# A nanobody against a Mesorhizobium DUF6894 protein

The starting design is a nanobody modelled with all three binding loops, CDR1, CDR2 and CDR3, resting on its target, a DUF6894 domain-containing protein from Mesorhizobium.

Starting nanobody: QVQLVESGGGMVQPGGSLRLSCAASGFTFEIKYMSWVRRAPGKGPEWVSTIGVFDGIPYYADSVKGRFTISRDNAKNTLYLQMNSLKPEDTALYYCARELRLSGRSGEYDHWGQGTQVTVSS

Target, possibly one domain of the full protein: MALYYFDVRDNDRLFPDDEGTRLAGGLNAARAEAFAALADYVREIAPPDRRCCLAIEVRDEHSQPILKATMTFEFELIGRQI

Predicted starting complex, target first:
Amino acid sequence: MALYYFDVRDNDRLFPDDEGTRLAGGLNAARAEAFAALADYVREIAPPDRRCCLAIEVRDEHSQPILKATMTFEFELIGRQI
Amino acid sequence: QVQLVESGGGMVQPGGSLRLSCAASGFTFEIKYMSWVRRAPGKGPEWVSTIGVFDGIPYYADSVKGRFTISRDNAKNTLYLQMNSLKPEDTALYYCARELRLSGRSGEYDHWGQGTQVTVSS
Repeated sequence: MALYYFDVRDNDRLFPDDEGTRLAGGLNAARAEAFAALADYVREIAPPDRRCCLAIEVRDEHSQPILKATMTFEFELIGRQI
Repeated sequence: QVQLVESGGGMVQPGGSLRLSCAASGFTFEIKYMSWVRRAPGKGPEWVSTIGVFDGIPYYADSVKGRFTISRDNAKNTLYLQMNSLKPEDTALYYCARELRLSGRSGEYDHWGQGTQVTVSS
């Protein structure tokens, strides 16, 4: 079991994870958790007007950054406005 | 230290309304899935409602759908449950609960409040 911190970034806003989560399976488990959390979080936010950048920034137990999982969405109206 | 403190319970007649509140502290409220769980006398826990992260999507048990509304005010670190058209079977101790997993809606909770009693008597 190792401790990981999963900070959430919504564009320029950072929501720090002050508690962390203990995971069995090391970095692979942290990657899977970040991926699952991103997928769920995308469903929870309002659709952006143009562009959305949502990320999970993972830190190890020493608060060192080790992984960043990012989803970027871009919307473009094509032709006449609808 | 994570704290969840429920309030707003009370006694009402069938058909009445109550609004429950849960004051949260000690954690980044906006990124946690939050739930209401109730325990009727002599029964085990029953999931009532969950709200997603941020101003996220609400989810309801079939037994309360259309009558209850979950919401959150992230600026005040507060979770709400508006209960309308209350029935005697809604009588229970209502708990505010925080989801364990970051990925949401696992039904596993790592922190609970003390509960607030709702009594619907004819």

Numbering runs sequentially along each chain and follows no antibody scheme. In CDR1, Thr28, Glu30 and Ile31 gather around target Phe15, while Tyr33 hydrogen-bonds to target Glu44. CDR2 lies against target Phe15, Tyr41, Glu44 and Ile45. In CDR3, Arg98 and Arg101 form salt bridges with target Glu19 and Glu33 respectively, and Leu102 touches target Phe6 and Ala37.

All structures and binding outcomes here are computed, not measured. Each variant is made from, and compared with, the best design so far, called the baseline. Mutations are always in the binder.

## Gly56 to Glu

What happens when Gly56 in CDR2 becomes glutamate?

Result: Predicted affinity falls, so glycine stays. Gly56 only grazes target Glu44, and the variant cannot be placed reliably on the target. Charge repulsion is possible, but the loop may simply need glycine's small size or flexibility.

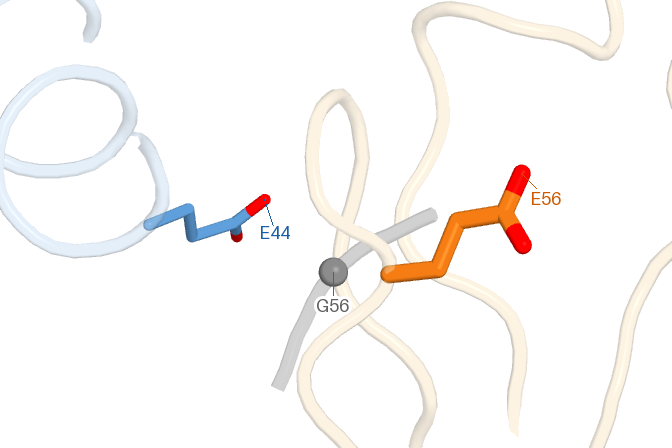
Gly56 to Glu near target Glu44, with the old side chain gray, the new one orange and target residues blue. Dashes in these pictures mark polar contacts in a single prediction; the text counts only contacts that most of the models share.

## Ser103 to Tyr

How does the design respond to tyrosine in place of Ser103 in CDR3?

Result: Predicted affinity is essentially unchanged, and serine is retained. Serine touches target Ala36, while tyrosine also reaches Glu33 and Asp40 on the same helix. Covering more of this acidic surface seems to add little.

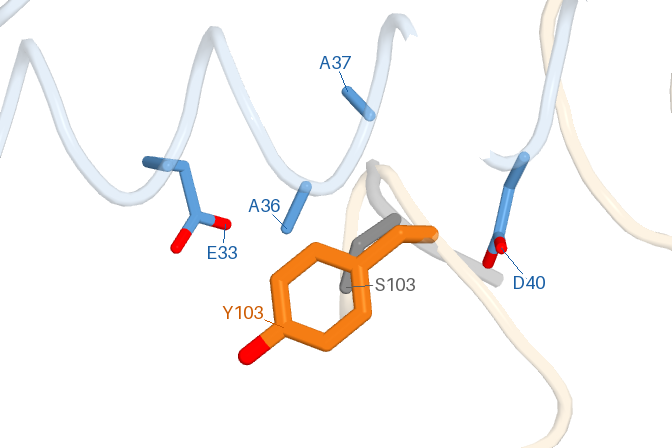
Ser103 to Tyr, with target Glu33, Ala36, Ala37 and Asp40.

## Ile57 to Arg

What follows from replacing Ile57 in CDR2 with arginine?

Result: The modelled interface holds about level, and the baseline stands. Arginine keeps the backbone hydrogen bond to target Glu44 but loses isoleucine's packing there, while binder Phe54 gains contact with target Val8. These changes may offset each other.

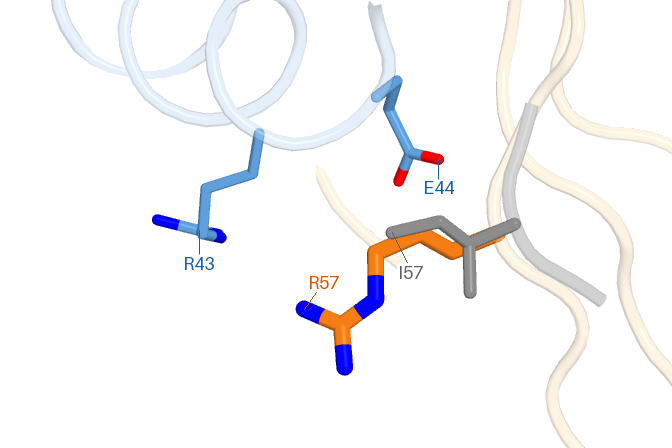
Ile57 to Arg beside target Arg43 and Glu44.

## Ile57 to Val and Arg101 to Val

What if Ile57 in CDR2 and Arg101 in CDR3 both become valine?

Result: The modelled interface deteriorates, and neither mutation is kept. In the baseline, Ile57 lies against target Glu44 and Arg101 pairs with target Glu33. Valine cannot form that salt bridge, but the variant's placement is uncertain and the two effects cannot be separated.

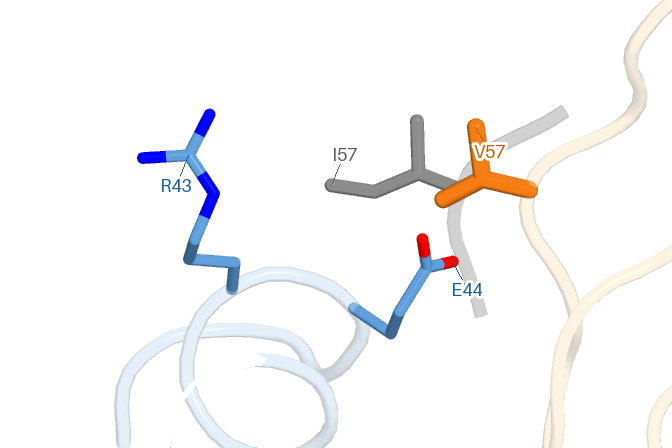
Ile57 to Val, with target Arg43 and Glu44.

## Gly56 to Ile

How does hydrophobic isoleucine fare in place of Gly56?

Result: Predicted affinity falls, and glycine remains. Its glancing contact with target Glu44 gives way to a complex with no dependable arrangement. Since acidic and hydrophobic replacements both lose ground, limited room or backbone shape is a likelier cause than charge.

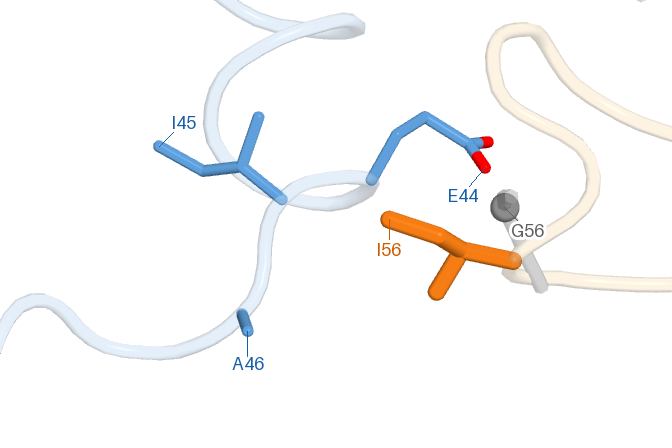
Gly56 to Ile near target Glu44, Ile45 and Ala46.

## Lys32 to Tyr

What is the effect of changing Lys32 in CDR1 to tyrosine?

Result: Predicted affinity rises sharply, and Tyr32 enters the baseline. Lysine has no consistent target contact, and tyrosine only brushes target Glu19, so direct contact explains little.

Elsewhere, binder Phe54 meets target Val8, and binder Asp55 and Arg101 hydrogen-bond to the backbones of target Ala46 and Phe6 respectively. CDR3 gives up its salt bridge and hydrogen bond to target Glu33 and its contact with target Ala36. The ring may help the loops settle differently.

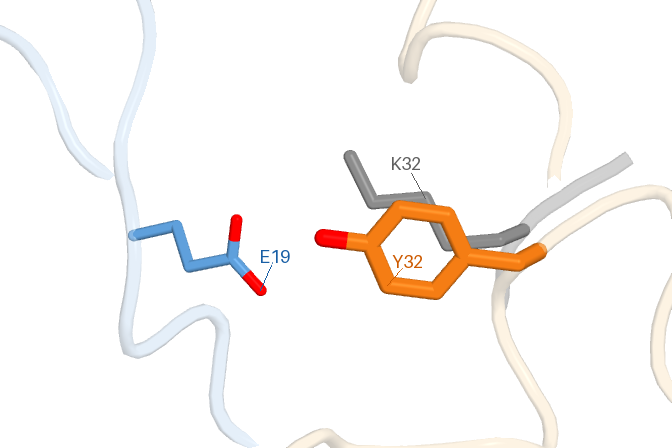
Lys32 to Tyr beside target Glu19.

## Leu102 to Tyr

What does tyrosine do in place of Leu102 in CDR3?

Result: The modelled interface deteriorates severely, so leucine stays. In the baseline it nestles among target Phe6, Thr21 and Glu33, whereas the variant finds no reliable position. A long, rigid aromatic side chain may not fit this space.

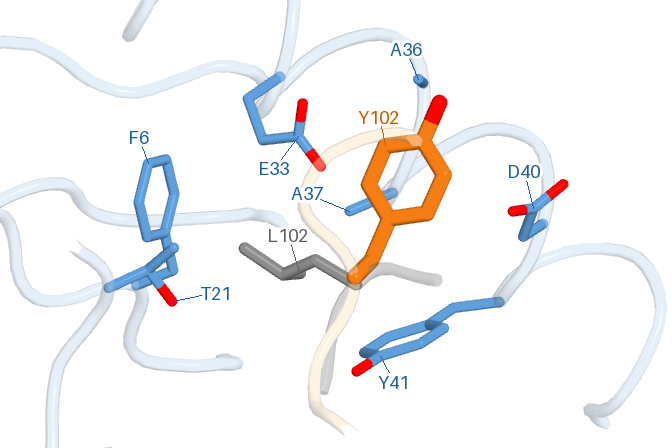
Leu102 to Tyr, laid onto the earlier design's pose, with target residues including Phe6, Thr21, Glu33 and Tyr41.

## Asp55 to Tyr

How does exchanging Asp55 in CDR2 for tyrosine turn out?

Result: Predicted affinity falls, and the mutation is dropped. Aspartate hydrogen-bonds to the backbone of target Ala46, while tyrosine merely leans on that residue. This target loop appears to suit a short polar partner better than a ring.

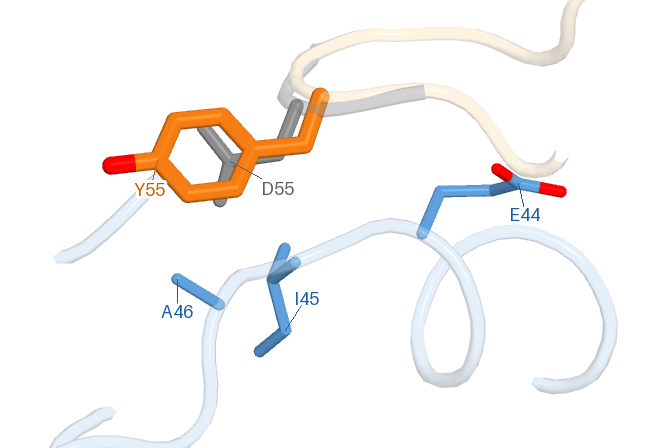
Asp55 to Tyr, with target Glu44, Ile45 and Ala46.

## Gly52 to Lys and Ile57 to Arg

What happens in CDR2 when Gly52 becomes lysine and Ile57 becomes arginine?

Result: Predicted affinity falls steeply, leaving the baseline as it is. Lysine presses against target Glu44, which glycine hardly reaches, and both new positive charges sit near target Arg43. Hydrogen bonds from binder Tyr33 to target Glu44 and from binder Asp55 to target Ala46 disappear. Repulsion and crowding are plausible causes. Arg57 alone is neutral on the starting design, which casts suspicion on Lys52 or the combination.

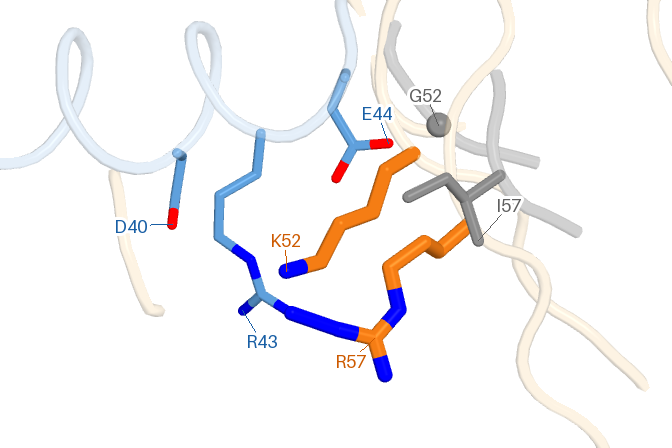
Gly52 to Lys and Ile57 to Arg, with target Asp40, Arg43 and Glu44.

## Thr28 to Asp

What comes of mutating Thr28 in CDR1 to aspartate?

Result: The modelled interface deteriorates greatly, and threonine is retained. Thr28 rests on target Phe15 and hydrogen-bonds to the backbone of target Pro16. The variant yields no trustworthy placement, but aspartate lacks threonine's methyl and hydroxyl groups and probably fills neither role well.

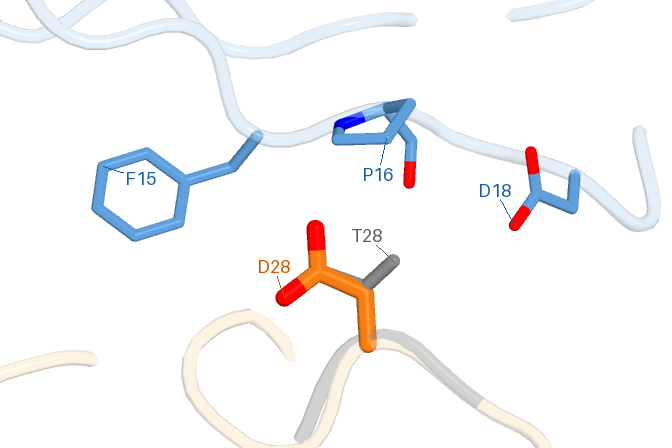
Thr28 to Asp, laid onto the earlier design's pose, with target Phe15, Pro16 and Asp18.

## Gly52 to Arg

How does the design fare when Gly52 alone becomes arginine?

Result: There is a large fall in predicted affinity, so glycine stays. Arginine forms a salt bridge with target Glu44 but also approaches positively charged target Arg43. Although binder Phe54 gains contact with target Tyr41, binder Tyr33 and Ile57 lose their packing on Glu44, and Ile57 its backbone hydrogen bond. The new bridge seems to displace more than it supplies.

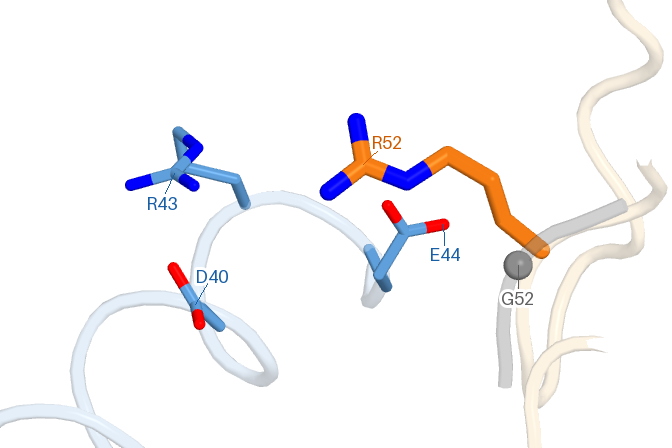
Gly52 to Arg near target Asp40, Arg43 and Glu44.

## Ile57 to His and Arg98 to Asn

What if histidine replaces Ile57 while asparagine replaces Arg98 in CDR3?

Result: Predicted affinity falls heavily, and both mutations are discarded. Ile57 normally holds target Glu44, and Arg98 pairs with target Glu19. Losing that charge pair could matter, but with an uncertain complex and simultaneous changes, neither mutation can be singled out.

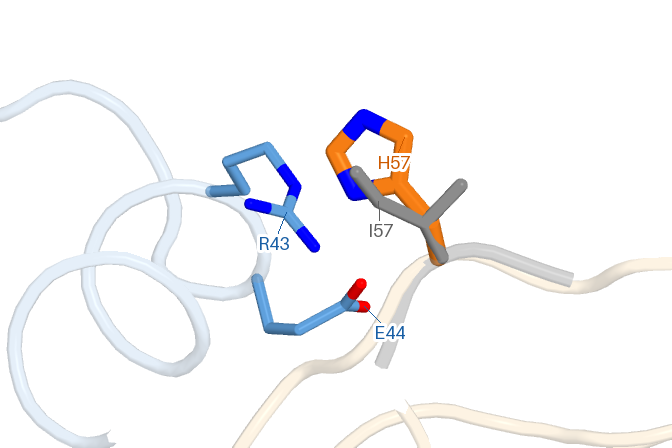
Ile57 to His beside target Arg43 and Glu44.

## Phe54 to Leu

What is the effect of leucine in place of Phe54 in CDR2?

Result: The modelled interface improves, and this variant becomes the baseline. Leucine keeps the contacts with target Phe15 and Ile45 but lets go of target Val8. Binder Tyr59 gains packing on target Glu44, while binder Ile31 loses its backbone hydrogen bond to target Tyr41. A smaller hydrophobic group may sit more easily here, though the contacts give no clear explanation.

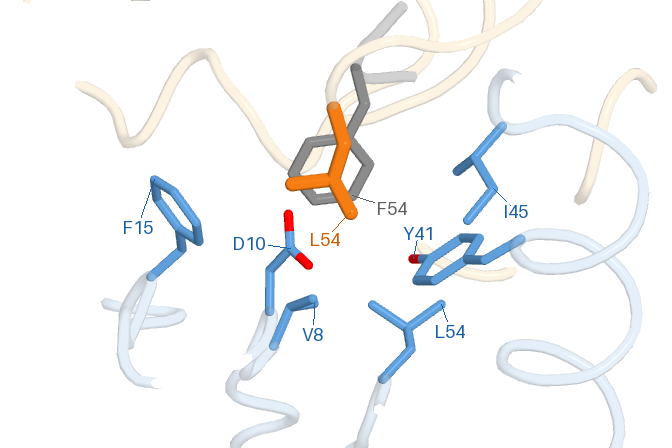
Binder Phe54 to Leu, with target residues including Val8, Asp10, Phe15, Tyr41 and Ile45.

## Val53 to Ile and Leu102 to Pro

What follows when Val53 in CDR2 becomes isoleucine and Leu102 in CDR3 becomes proline?

Result: Predicted affinity rises, and both mutations are carried forward. Isoleucine lies on target Tyr41, as valine does. Proline keeps leucine's contacts with target Phe6 and Thr21, adds target Glu33, and hydrogen-bonds through its backbone to Tyr41. The backbone of binder Arg101 now bonds to target Thr21, while binder Leu54 leaves target Ile45. Proline may steady CDR3, but this comparison credits only the pair.

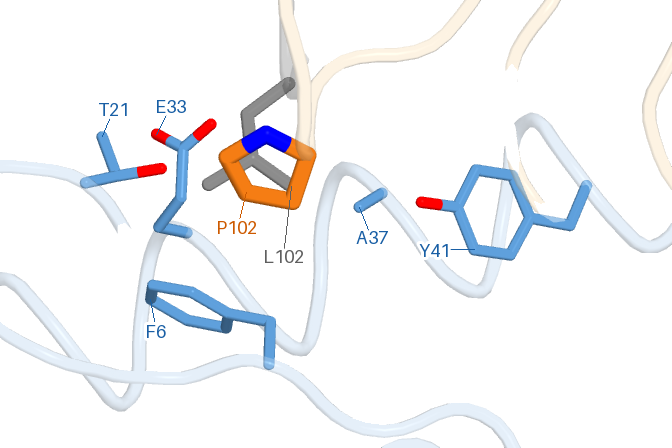
Leu102 to Pro among target Phe6, Thr21, Glu33, Ala37 and Tyr41.

## Glu30 to Ile

How does the design respond when Glu30 in CDR1 becomes isoleucine?

Result: The modelled interface deteriorates markedly, so glutamate remains. Isoleucine keeps the contact with target Phe15 and adds target Val8. However, binder Thr28 comes off Phe15, and the bond between the backbones of binder Asp55 and target Ala46 is lost. Extra hydrophobic contact may come at the price of shifting the binder.

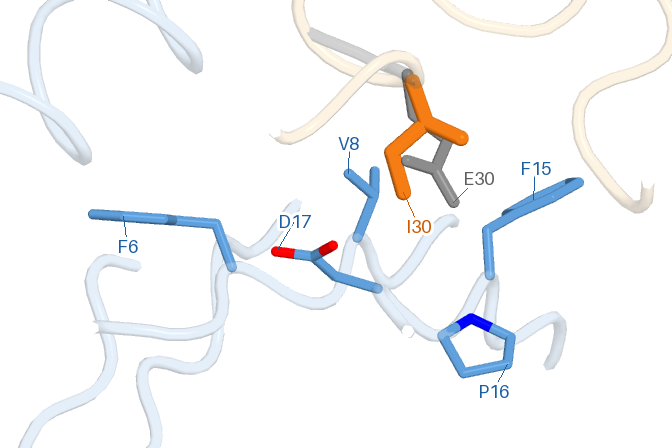
Glu30 to Ile, with the old binder laid onto the new pose, near target Phe6, Val8, Phe15, Pro16 and Asp17.

## Ile57 to Thr

What does threonine do in place of Ile57?

Result: Predicted affinity falls, and isoleucine is kept. Threonine still touches target Glu44, but its side chain takes over the hydrogen bond to that residue's backbone. Binder Asp55 also loses its backbone pairing with target Ala46. New hydrogen bonds from binder Ser103 to target Glu33 apparently do not compensate for the disturbance to CDR2.

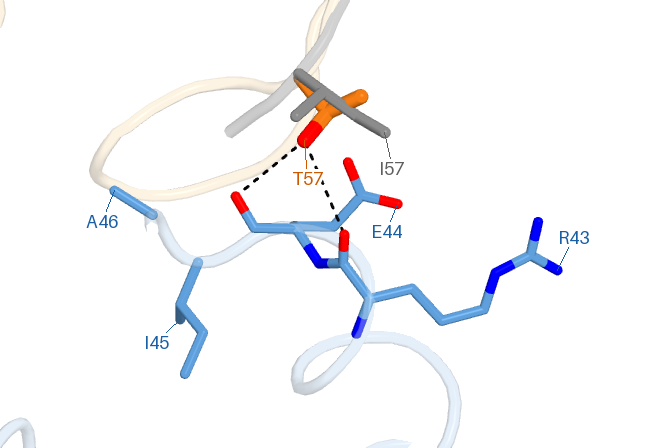
Ile57 to Thr, with target Arg43, Glu44, Ile45 and Ala46.

## Ile53 to Val

What happens if Ile53 returns to valine while Pro102 stays?

Result: Predicted affinity falls sharply, so isoleucine remains. Either residue touches target Tyr41, but with valine, binder Asp55 and Ile57 lose their backbone pairing with the target, and binder Pro102 loses its bond to Tyr41. Hydrogen bonds gained by binder Ile31, Tyr59 and the Asp55 side chain do not appear to make up for this. Isoleucine's extra carbon thus matters when Pro102 is present, perhaps by setting how the loops meet Tyr41.

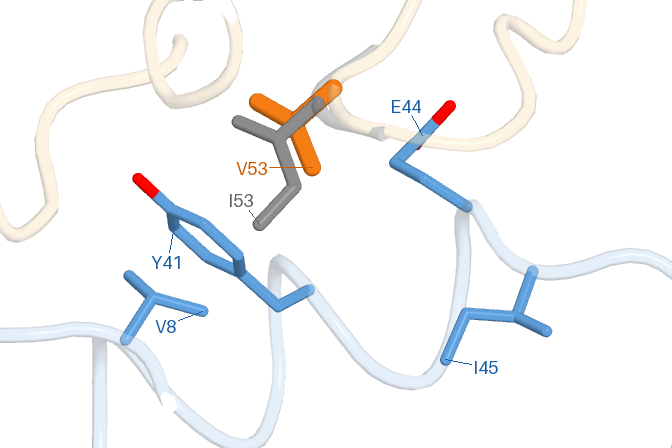
Ile53 to Val near target Val8, Tyr41, Glu44 and Ile45.

## Pro102 to Trp

How does tryptophan fare in place of Pro102?

Result: The modelled interface deteriorates greatly, and proline stays. Tryptophan keeps proline's packing partners and also covers target Ala37 and Tyr41, but loses the backbone hydrogen bond to Tyr41. Bonds from binder Tyr32 to target Glu19 and from binder Arg101 to target Thr21 also vanish. As with tyrosine here, a large ring probably disrupts the fit.

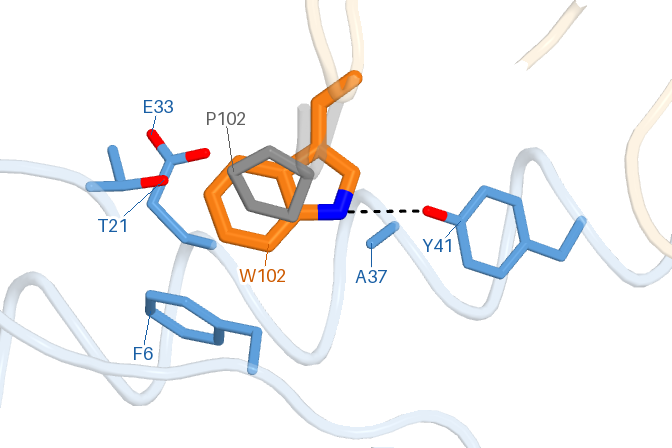
Pro102 to Trp among target Phe6, Thr21, Glu33, Ala37 and Tyr41.

## The final design

The best design overall carries Lys32 to Tyr, Val53 to Ile, Phe54 to Leu and Leu102 to Pro. Its predicted affinity is far above that of the start, and its interface is modelled with confidence.

Final nanobody: QVQLVESGGGMVQPGGSLRLSCAASGFTFEIYYMSWVRRAPGKGPEWVSTIGILDGIPYYADSVKGRFTISRDNAKNTLYLQMNSLKPEDTALYYCARELRPSGRSGEYDHWGQGTQVTVSS

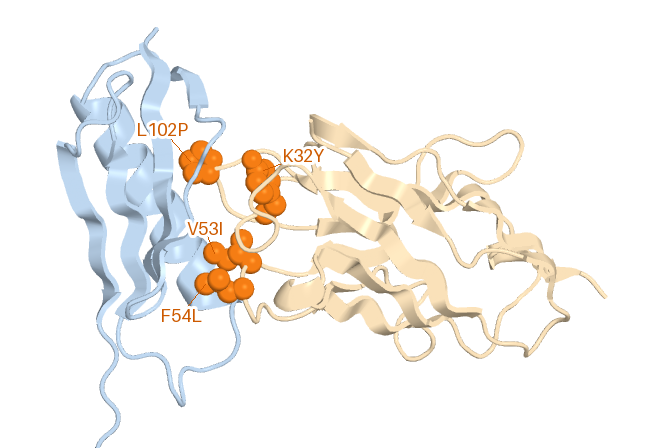
The whole final complex, with the target pale blue, the binder pale orange and side chains that differ from the start as orange spheres.

## What this target wants from a binder

Around target Phe15, the predictions favor binder Thr28 for combined packing and hydrogen bonding, glutamate over isoleucine at position 30, and leucine over phenylalanine at 54. Binder Ile31 completes this patch. Target Glu19 takes a hydrogen bond from binder Tyr32 and a salt bridge from binder Arg98, while binder Arg101 pairs with target Asp17, though neither arginine is tested alone.

At target Tyr41, the favored combination is hydrophobic Ile53 with compact Pro102, which also fits against target Phe6 and Thr21. Binder Tyr33, Ile57 and Tyr59 surround target Glu44. The backbones of binder Ile57 and Asp55 pair with those of target Glu44 and Ala46, and the acidic Asp55 side chain meets target Arg51.

The predictions favor keeping glycine at binder positions 52 and 56. They argue against long positive side chains at 52 near target Arg43, aspartate at 28, tyrosine at 55, threonine at 57 and large aromatic rings at 102. In these models, extra contact is seldom worth disturbing the hydrogen bonds that seat the loops.